The target is the LysR substrate binding domain protein from Coprococcus comes.

Target sequence: MKEHEDWDVNFRFSVGNTTEIIQGLKEEKYDIALCSRKEKESGIDFVPIAKEKLVVVVPRDHELAGRGSVDLKETLPYPQVYFTKNSGLRPVIDQLFEQTGGTPKIAYEILEDASMAGLVAENFGIAVMPEIPILKNLNVDVLDIENPPYERYIYLAKLKEKYLAPVVKEFIEYVKESNGKAL

Starting minibinder sequence: MEYEIEVTEDGKFPFDIFYRSPSGRPVTTIDIVIADDDDGVFKTESDIRRVIDLVVEFIEELDQ

Folding the sequences together gives this model.
Amino acid sequence: MKEHEDWDVNFRFSVGNTTEIIQGLKEEKYDIALCSRKEKESGIDFVPIAKEKLVVVVPRDHELAGRGSVDLKETLPYPQVYFTKNSGLRPVIDQLFEQTGGTPKIAYEILEDASMAGLVAENFGIAVMPEIPILKNLNVDVLDIENPPYERYIYLAKLKEKYLAPVVKEFIEYVKESNGKAL
Amino acid sequence: MEYEIEVTEDGKFPFDIFYRSPSGRPVTTIDIVIADDDDGVFKTESDIRRVIDLVVEFIEELDQ
């Protein structure tokens, strides 16, 4: 049923920290928020919409290739393409390596995950990175991380009791039902 | 496609994605905020691309 065919819509994206997000939702500055943490906040729903996955990416002819999965400590002997300290992923990945008790061999630092994937494909090293769609088109193998375990969800946050225009409701339901297919 | 997509900041925040029909109807704005203090979520240019893809996919469902 296509009850919303006649809408013109603008999607406006902003960034904010947790405090600004919660306050902005309550003040109705924002219709929804996308975040990786749910909070105990009355009047706000936090709905899981996708699962964030980190993987090890290796060149296709790498000795780790073909395993399907690895313990992260098994990556320690190899030079790695790593996120710079300006990346929000840097602290996450540093924490994972700390749990291995070892220190990665950082050979190159780069900010963008698509560029990182390209360097791995050109045999500059291996990488721990998000599983992004471009990896399927590159000369790499993607390995799941068995240990340490990593599990994080992307949440949609919204007010429980706010009138939403029909197209906004439709978007929210679309995102909830898609299971973060594009994310 | 009966829509145009205009990204105003070359994949940086803040930005807009417009879905507009040729009719010039009134525009409803959906205000979306993305957390910048969460570990590992929406922190890269590829993350912005993923959000754009999600919106485009939704718009394509509307257009059908």

All structures and binding effects here are computed predictions, so experiments might show something different.

## Candidate 1: S21K and F42I

In the binder's loops, Ser21 hydrogen-bonds to target Asp8, and Phe42 rests against target Leu34, Ile154 and Leu183. Would dropping S21K with F42I from the panel mean missing a better binder?

Prediction: No, it should bind about the same, so the starting design remains the parent sequence. Lys21 only grazes the target and Ile42 has no lasting contact. A new salt bridge from binder Arg50 to target Asp113 may help offset the losses.

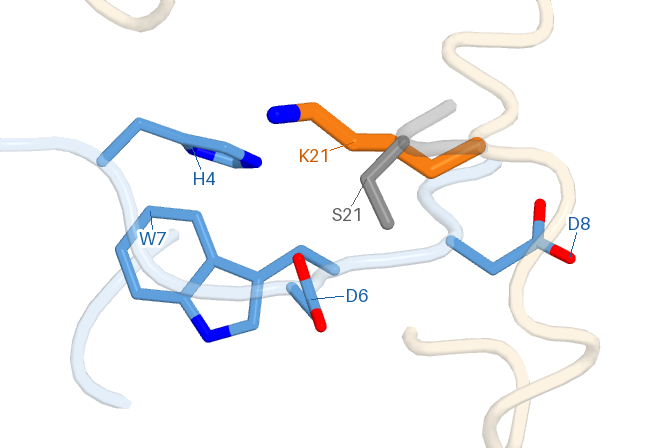
S21K, with the old side chain in gray, the new one in orange, and target His4, Asp6, Trp7 and Asp8 in blue. Dashes in these pictures mark polar contacts in a single prediction; a bond that most other predictions lack is treated as absent in the text.

## Candidate 2: F58R

Phe58, on the binder's helix, nestles among target Phe11, Val167, Glu170, Phe171 and Tyr174. Can F58R out-bind the parent sequence?

Prediction: No, it is expected to fall short. The binder shifts, and Arg58 lies against target Tyr174, Val175 and Ser178. A charged side chain probably cannot replace the ring in this largely hydrophobic pocket.

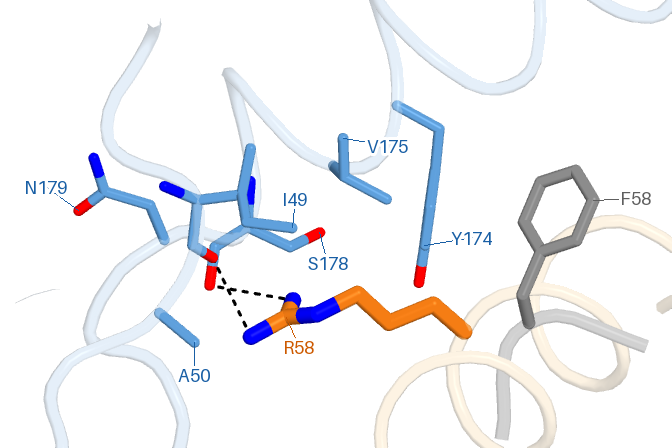
F58R near target Tyr174, Val175 and Ser178, with the old binder laid onto the new pose.

## Candidate 3: I34T

Ile34, in the binder's third strand, touches target Phe13 and Leu34 and forms backbone hydrogen bonds with target Ser14 and Gly16. Would you expect I34T to help engagement?

Prediction: No, modelled engagement seems unaffected. Thr34 keeps the backbone pairing and the contact with target Leu34. It loses target Phe13, but an added hydrogen bond to the backbone of target Ser14 may compensate.

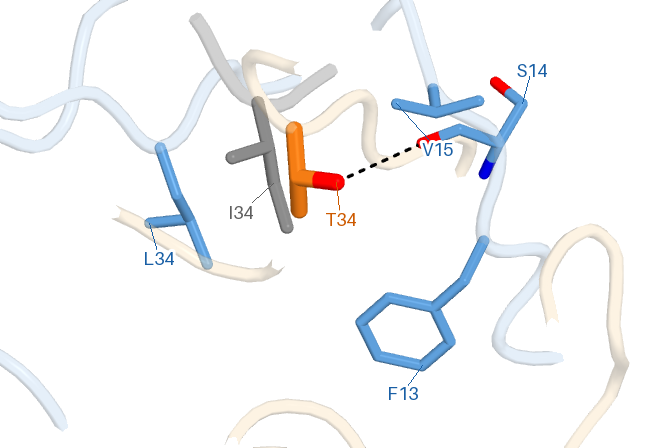
I34T beside target Phe13, Ser14, Val15 and Leu34.

## Candidate 4: E57V and F58H

On the binder's helix, Glu57 hydrogen-bonds to target Tyr174, next to Phe58 in its pocket. Would ordering E57V with F58H give me a better binder?

Prediction: No, a worse one is predicted. Val57 hardly reaches target Tyr174. His58 retains target Glu170, Phe171 and Tyr174 but loses Phe11 and Val167. The smaller, more polar ring may fill the pocket poorly, though either mutation could contribute.

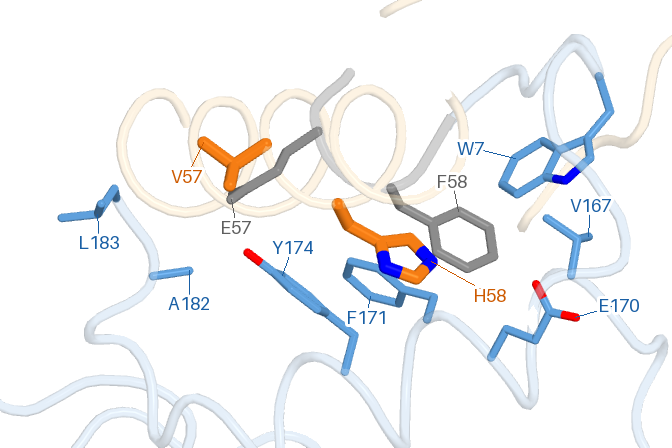
E57V and F58H with target Val167, Glu170, Phe171 and Tyr174.

## Candidate 5: Y19D

Tyr19, in the binder's second strand, lies against target Trp7 and Val9 and pairs with the latter's backbone. Is it correct that Y19D outperforms the parent sequence?

Prediction: No, it is computed to underperform. Asp19 keeps the backbone pairing but gives up the packing and sits near target Asp8. Lost hydrophobic contact and repulsion between the acids are both plausible causes.

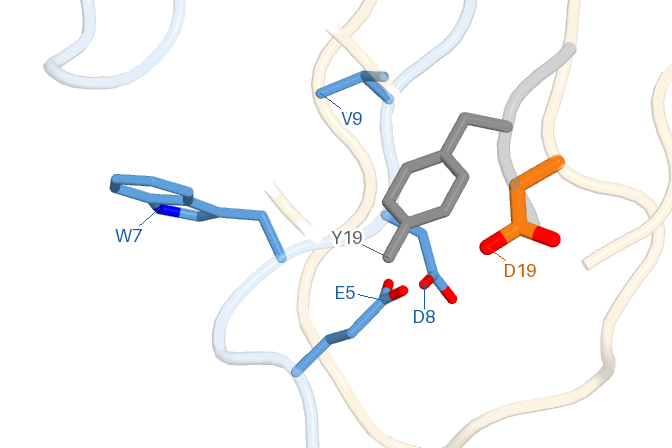
Y19D near target Trp7, Asp8 and Val9.

## Candidate 6: R25N

Binder loop residue Arg25 forms a salt bridge with target Asp6 and a hydrogen bond with target Asp8. If I skip R25N, am I passing up a better binder?

Prediction: No, predicted binding is about the same. Asn25 touches both aspartates and hydrogen-bonds to the backbone of target Glu5, which suggests that other polar contacts can stand in for the salt bridge.

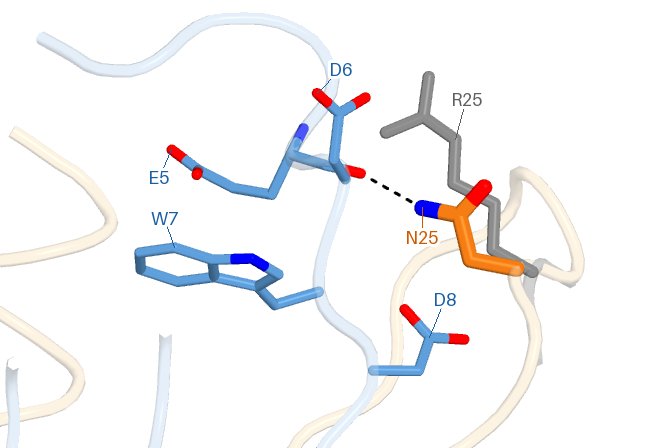
R25N alongside target Glu5, Asp6, Trp7 and Asp8.

## Candidate 7: I59E

Ile59, on the binder's helix, leans on target Phe11. Can I59E bind more tightly than the parent sequence?

Prediction: No, it is expected to fall far short. Glu59 contacts target Val9 and Phe11, nonpolar neighbours that probably cannot repay the cost of stripping water from a carboxylate. The salt bridge from binder Asp16 to target Arg12 also disappears.

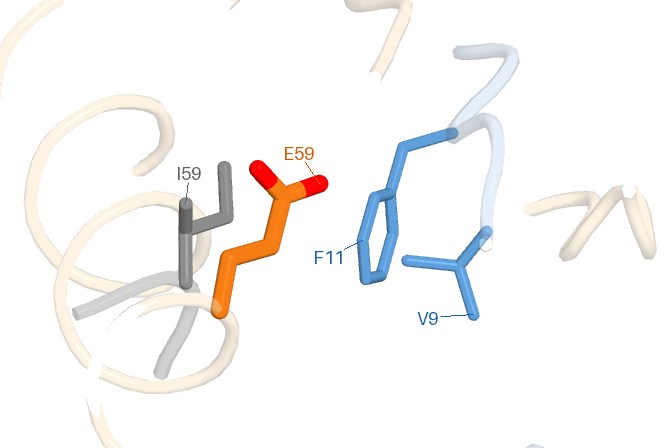
I59E next to target Val9 and Phe11.

## Candidate 8: F18M and I59L

Phe18, in the binder's second strand, touches target Asn10, while binder Ile59 meets target Phe11. Should F18M with I59L help the binder engage?

Prediction: Yes, the pair is predicted to help, and both mutations enter the parent sequence. Met18 and Leu59 keep the same partners. Binder Ile32 now also reaches target Phe11, and the backbone of binder Leu62 hydrogen-bonds to target His4. A subtly better fit is plausible, but neither mutation can be credited alone.

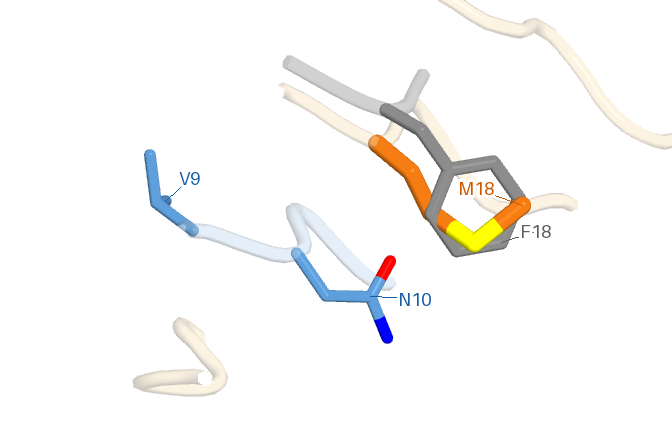
F18M beside target Val9 and Asn10.

## Candidate 9: D36G

Binder loop residue Asp36 touches target Val15 and Gly16 and hydrogen-bonds to the backbone of target Gly16 and Asn17. Would ordering D36G improve on what I have now?

Prediction: No, expect an equivalent binder. Gly36 keeps only the backbone bond to target Gly16, while binder Asp38 takes over from Asp37 in bonding to target Thr18. The loop seems able to rearrange around the loss.

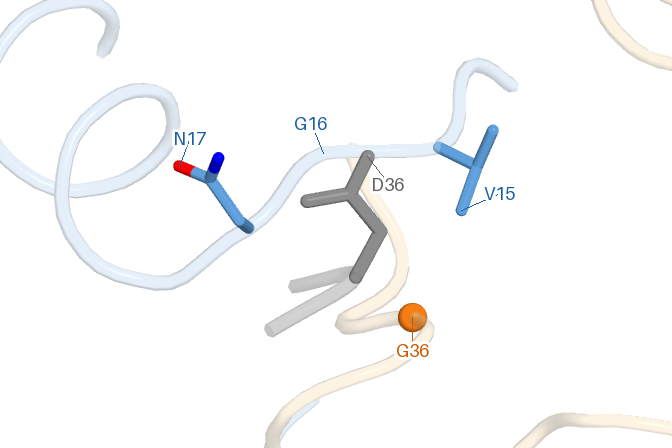
D36G with target Val15, Gly16 and Asn17.

## Candidate 10: V33M

Val33, in the binder's third strand, contacts target Val15, Ile21, Tyr30 and Ala33 and pairs with the backbone of target Ile32 and Leu34. Is it fair to say that V33M outperforms the parent sequence?

Prediction: No, computed performance is on par. Met33 preserves the pairing and trades target Ala33 for Gly16. The site apparently accommodates a longer hydrophobic side chain without rewarding it.

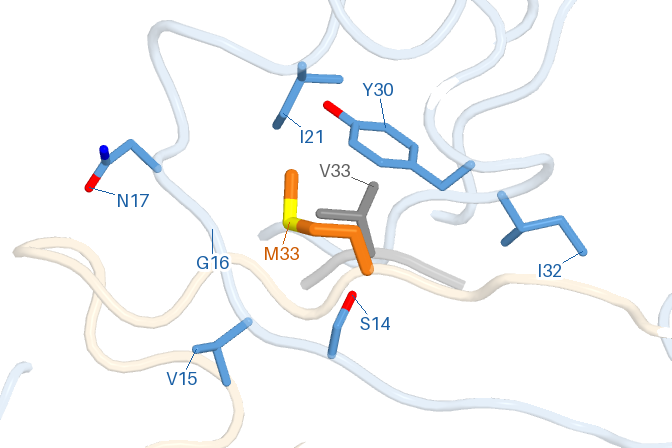
V33M among target Val15, Gly16, Ile21 and Tyr30.

## Candidate 11: R20A and R50P

Arg20, in the binder's second strand, only brushes target Asp8, and Arg50, on its helix, rests on target Leu183. I'm tempted to drop R20A with R50P, but would I miss a better binder?

Prediction: No, drop it, as predicted binding declines. Ala20 makes no consistent contact, and Pro50 still touches target Leu183. Proline may strain the helix, but this pair cannot show which mutation is responsible.

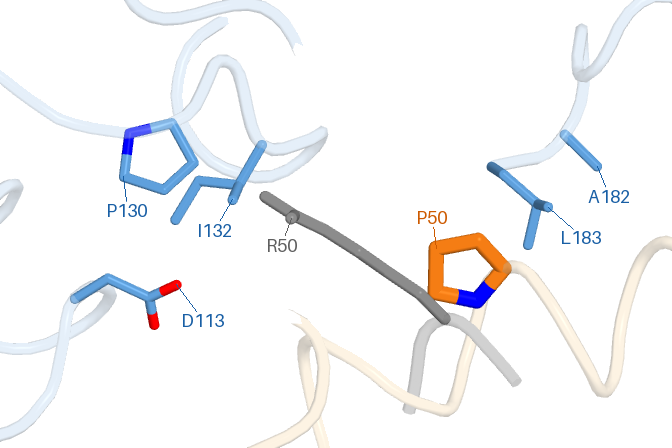
R50P near target Asp113, Ala182 and Leu183.

## Candidate 12: I30D

Ile30, in the binder's third strand, sits among target Val9, Phe11, Val167 and Val168 and pairs with the backbone of target Asn10 and Arg12. Can I30D out-bind the parent sequence?

Prediction: No, modelled binding is far worse. Asp30 loses both the packing and the pairing, leaving just a faint contact with target Asp31. The hydrophobic cluster probably rejects the charge, loosening this stretch of strand.

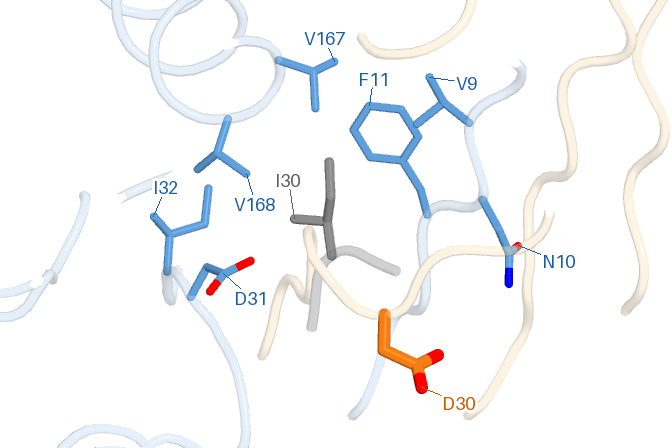
I30D with target Val9, Phe11, Asp31, Val167 and Val168.

## Candidate 13: F58Q and D63E

Binder Phe58 occupies the pocket around target Phe11 and Phe171, while Asp63, near the end of the same helix, grazes target Lys2. Would you expect F58Q with D63E to aid engagement?

Prediction: No, the pair is expected to hinder it greatly. The binder shifts, Gln58 abandons the pocket contacts for a hydrogen bond to target Ser178, and Glu63 has no lasting partner. Losing the phenyl ring is the likelier cause, given F58R, although these two mutations are not separated.

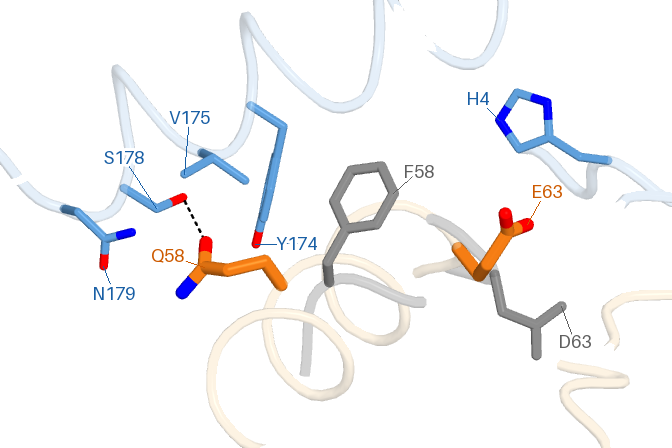
F58Q and D63E with target His4, Tyr174 and Ser178, the old binder laid onto the new pose.

## Candidate 14: R20A

Binder Arg20 has only its glancing contact with target Asp8. Would ordering R20A by itself give me a better binder?

Prediction: No, a worse one is predicted, so the earlier decline with R20A and R50P need not come from proline. Ala20 also just brushes target Asp8, so its own contacts do not explain the result. The effect may be indirect, since binder Asp16 loses its hold on target Asn10.

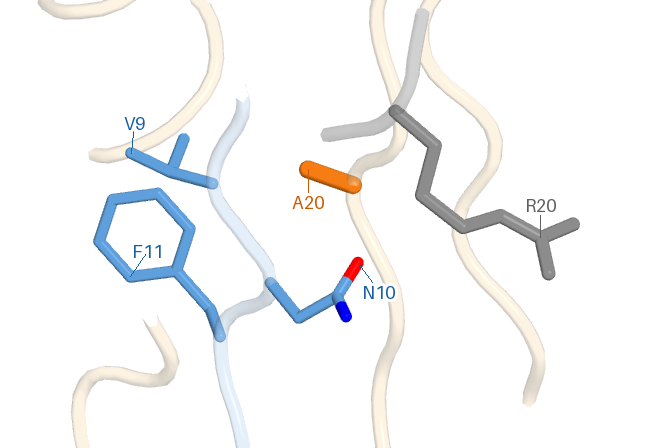
R20A near target Val9, Asn10 and Phe11, with the old binder superimposed on the new pose.

## Candidate 15: E45A

Glu45, at the start of the binder's helix, lies near the like charge of target Glu112. Is it correct that E45A beats the parent sequence?

Prediction: No, the two are modelled as on par. Ala45 has no persistent target contact. Any repulsion it relieves may be weak, perhaps because water screens the charges.

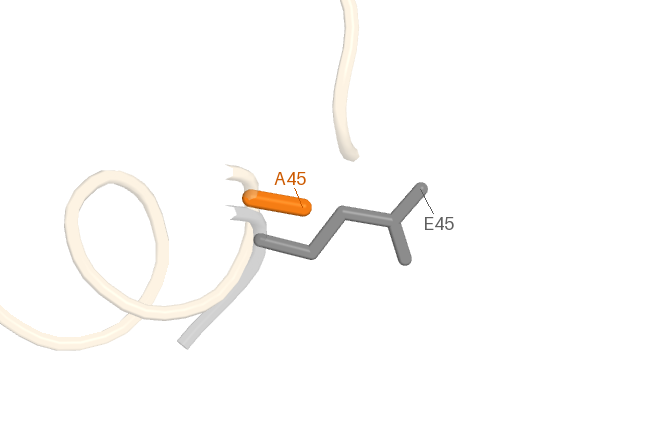
E45A with the old binder laid onto the new pose and no target residue close enough to draw.

## Candidate 16: D63R

Asp63, on the binder's helix, scarcely reaches target Lys2. Would leaving D63R off the panel mean missing a better binder?

Prediction: Yes, keep it, as predicted binding improves and D63R joins the parent sequence. Arg63 has no stable target contact, though binder Tyr3 now touches target Trp7. That contact also appears with V33M without benefit, so the contacts leave this gain unexplained.

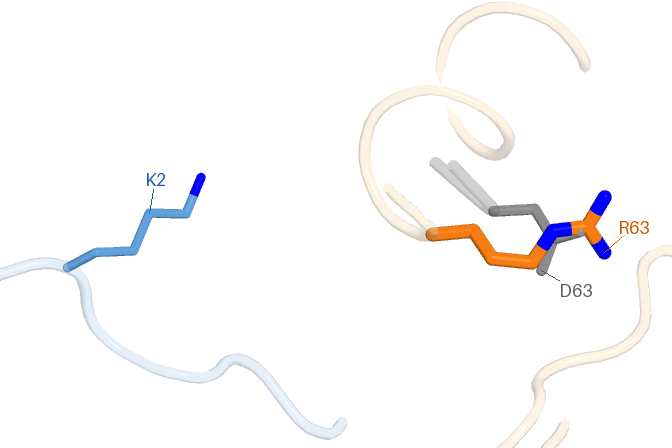
D63R beside target Lys2.

## Candidate 17: D47Q

Asp47, early in the binder's helix, sits close to another acid, target Asp113. Can D47Q out-bind the parent sequence?

Prediction: Yes, it is expected to, and the mutation is carried forward. Gln47 hydrogen-bonds to target Glu52. A neutral amide probably suits this acidic patch because it removes repulsion and can donate a hydrogen bond.

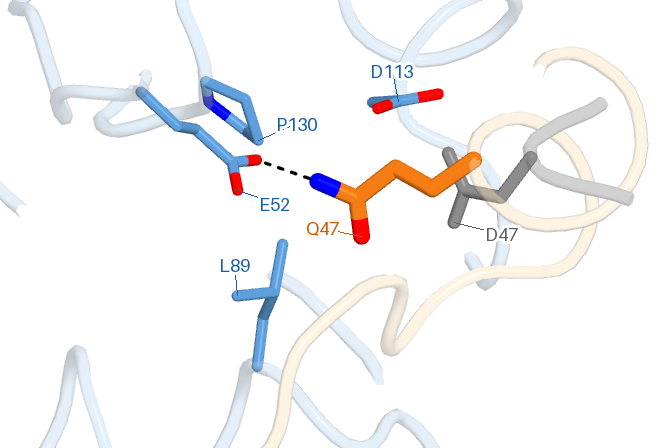
D47Q with target Glu52, Leu89, Asp113 and Pro130.

## Which design comes out best?

The best design carries F18M, D47Q, I59L and D63R, and is predicted to bind far better than the starting one, with a confidently modelled interface.

Final sequence: MEYEIEVTEDGKFPFDIMYRSPSGRPVTTIDIVIADDDDGVFKTESQIRRVIDLVVEFLEELRQ

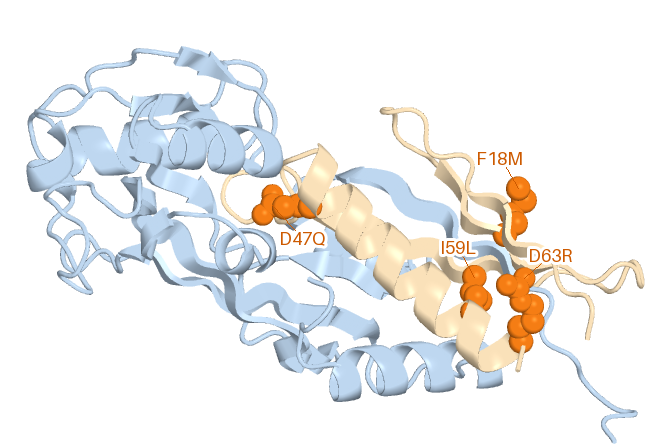
The final complex, with the target in pale blue, the binder in pale orange and the side chains that differ from the start as orange spheres.

## What does this target want from a binder?

The predictions favor backbone pairing around a hydrophobic core. The binder's second and third strands pair with the target between Val9 and Gly16, and the third also pairs with target Asp31, Ile32 and Leu34. Around target Phe11, the favored binder side chains are aliphatic at 30 and 59 and phenylalanine at 58. Binder Tyr19 is worth keeping against target Val9, as is binder Arg20 despite its scant contact.

Near target Glu52 and Asp113, the predictions prefer neutral glutamine to aspartate at binder position 47, though removing the acid at 45 brings no gain. They also favor binder Arg63, for unclear reasons, and Met18 with Leu59 as a pair. Binder positions 25, 33, 34 and 36 tolerate the mutations tried, as do 21 and 42 together.

The main thing to avoid is a charged or polar side chain in the core. The largest predicted losses come with acids at binder positions 30 and 59 and with the pair containing F58Q, and every candidate that replaces Phe58 fares worse.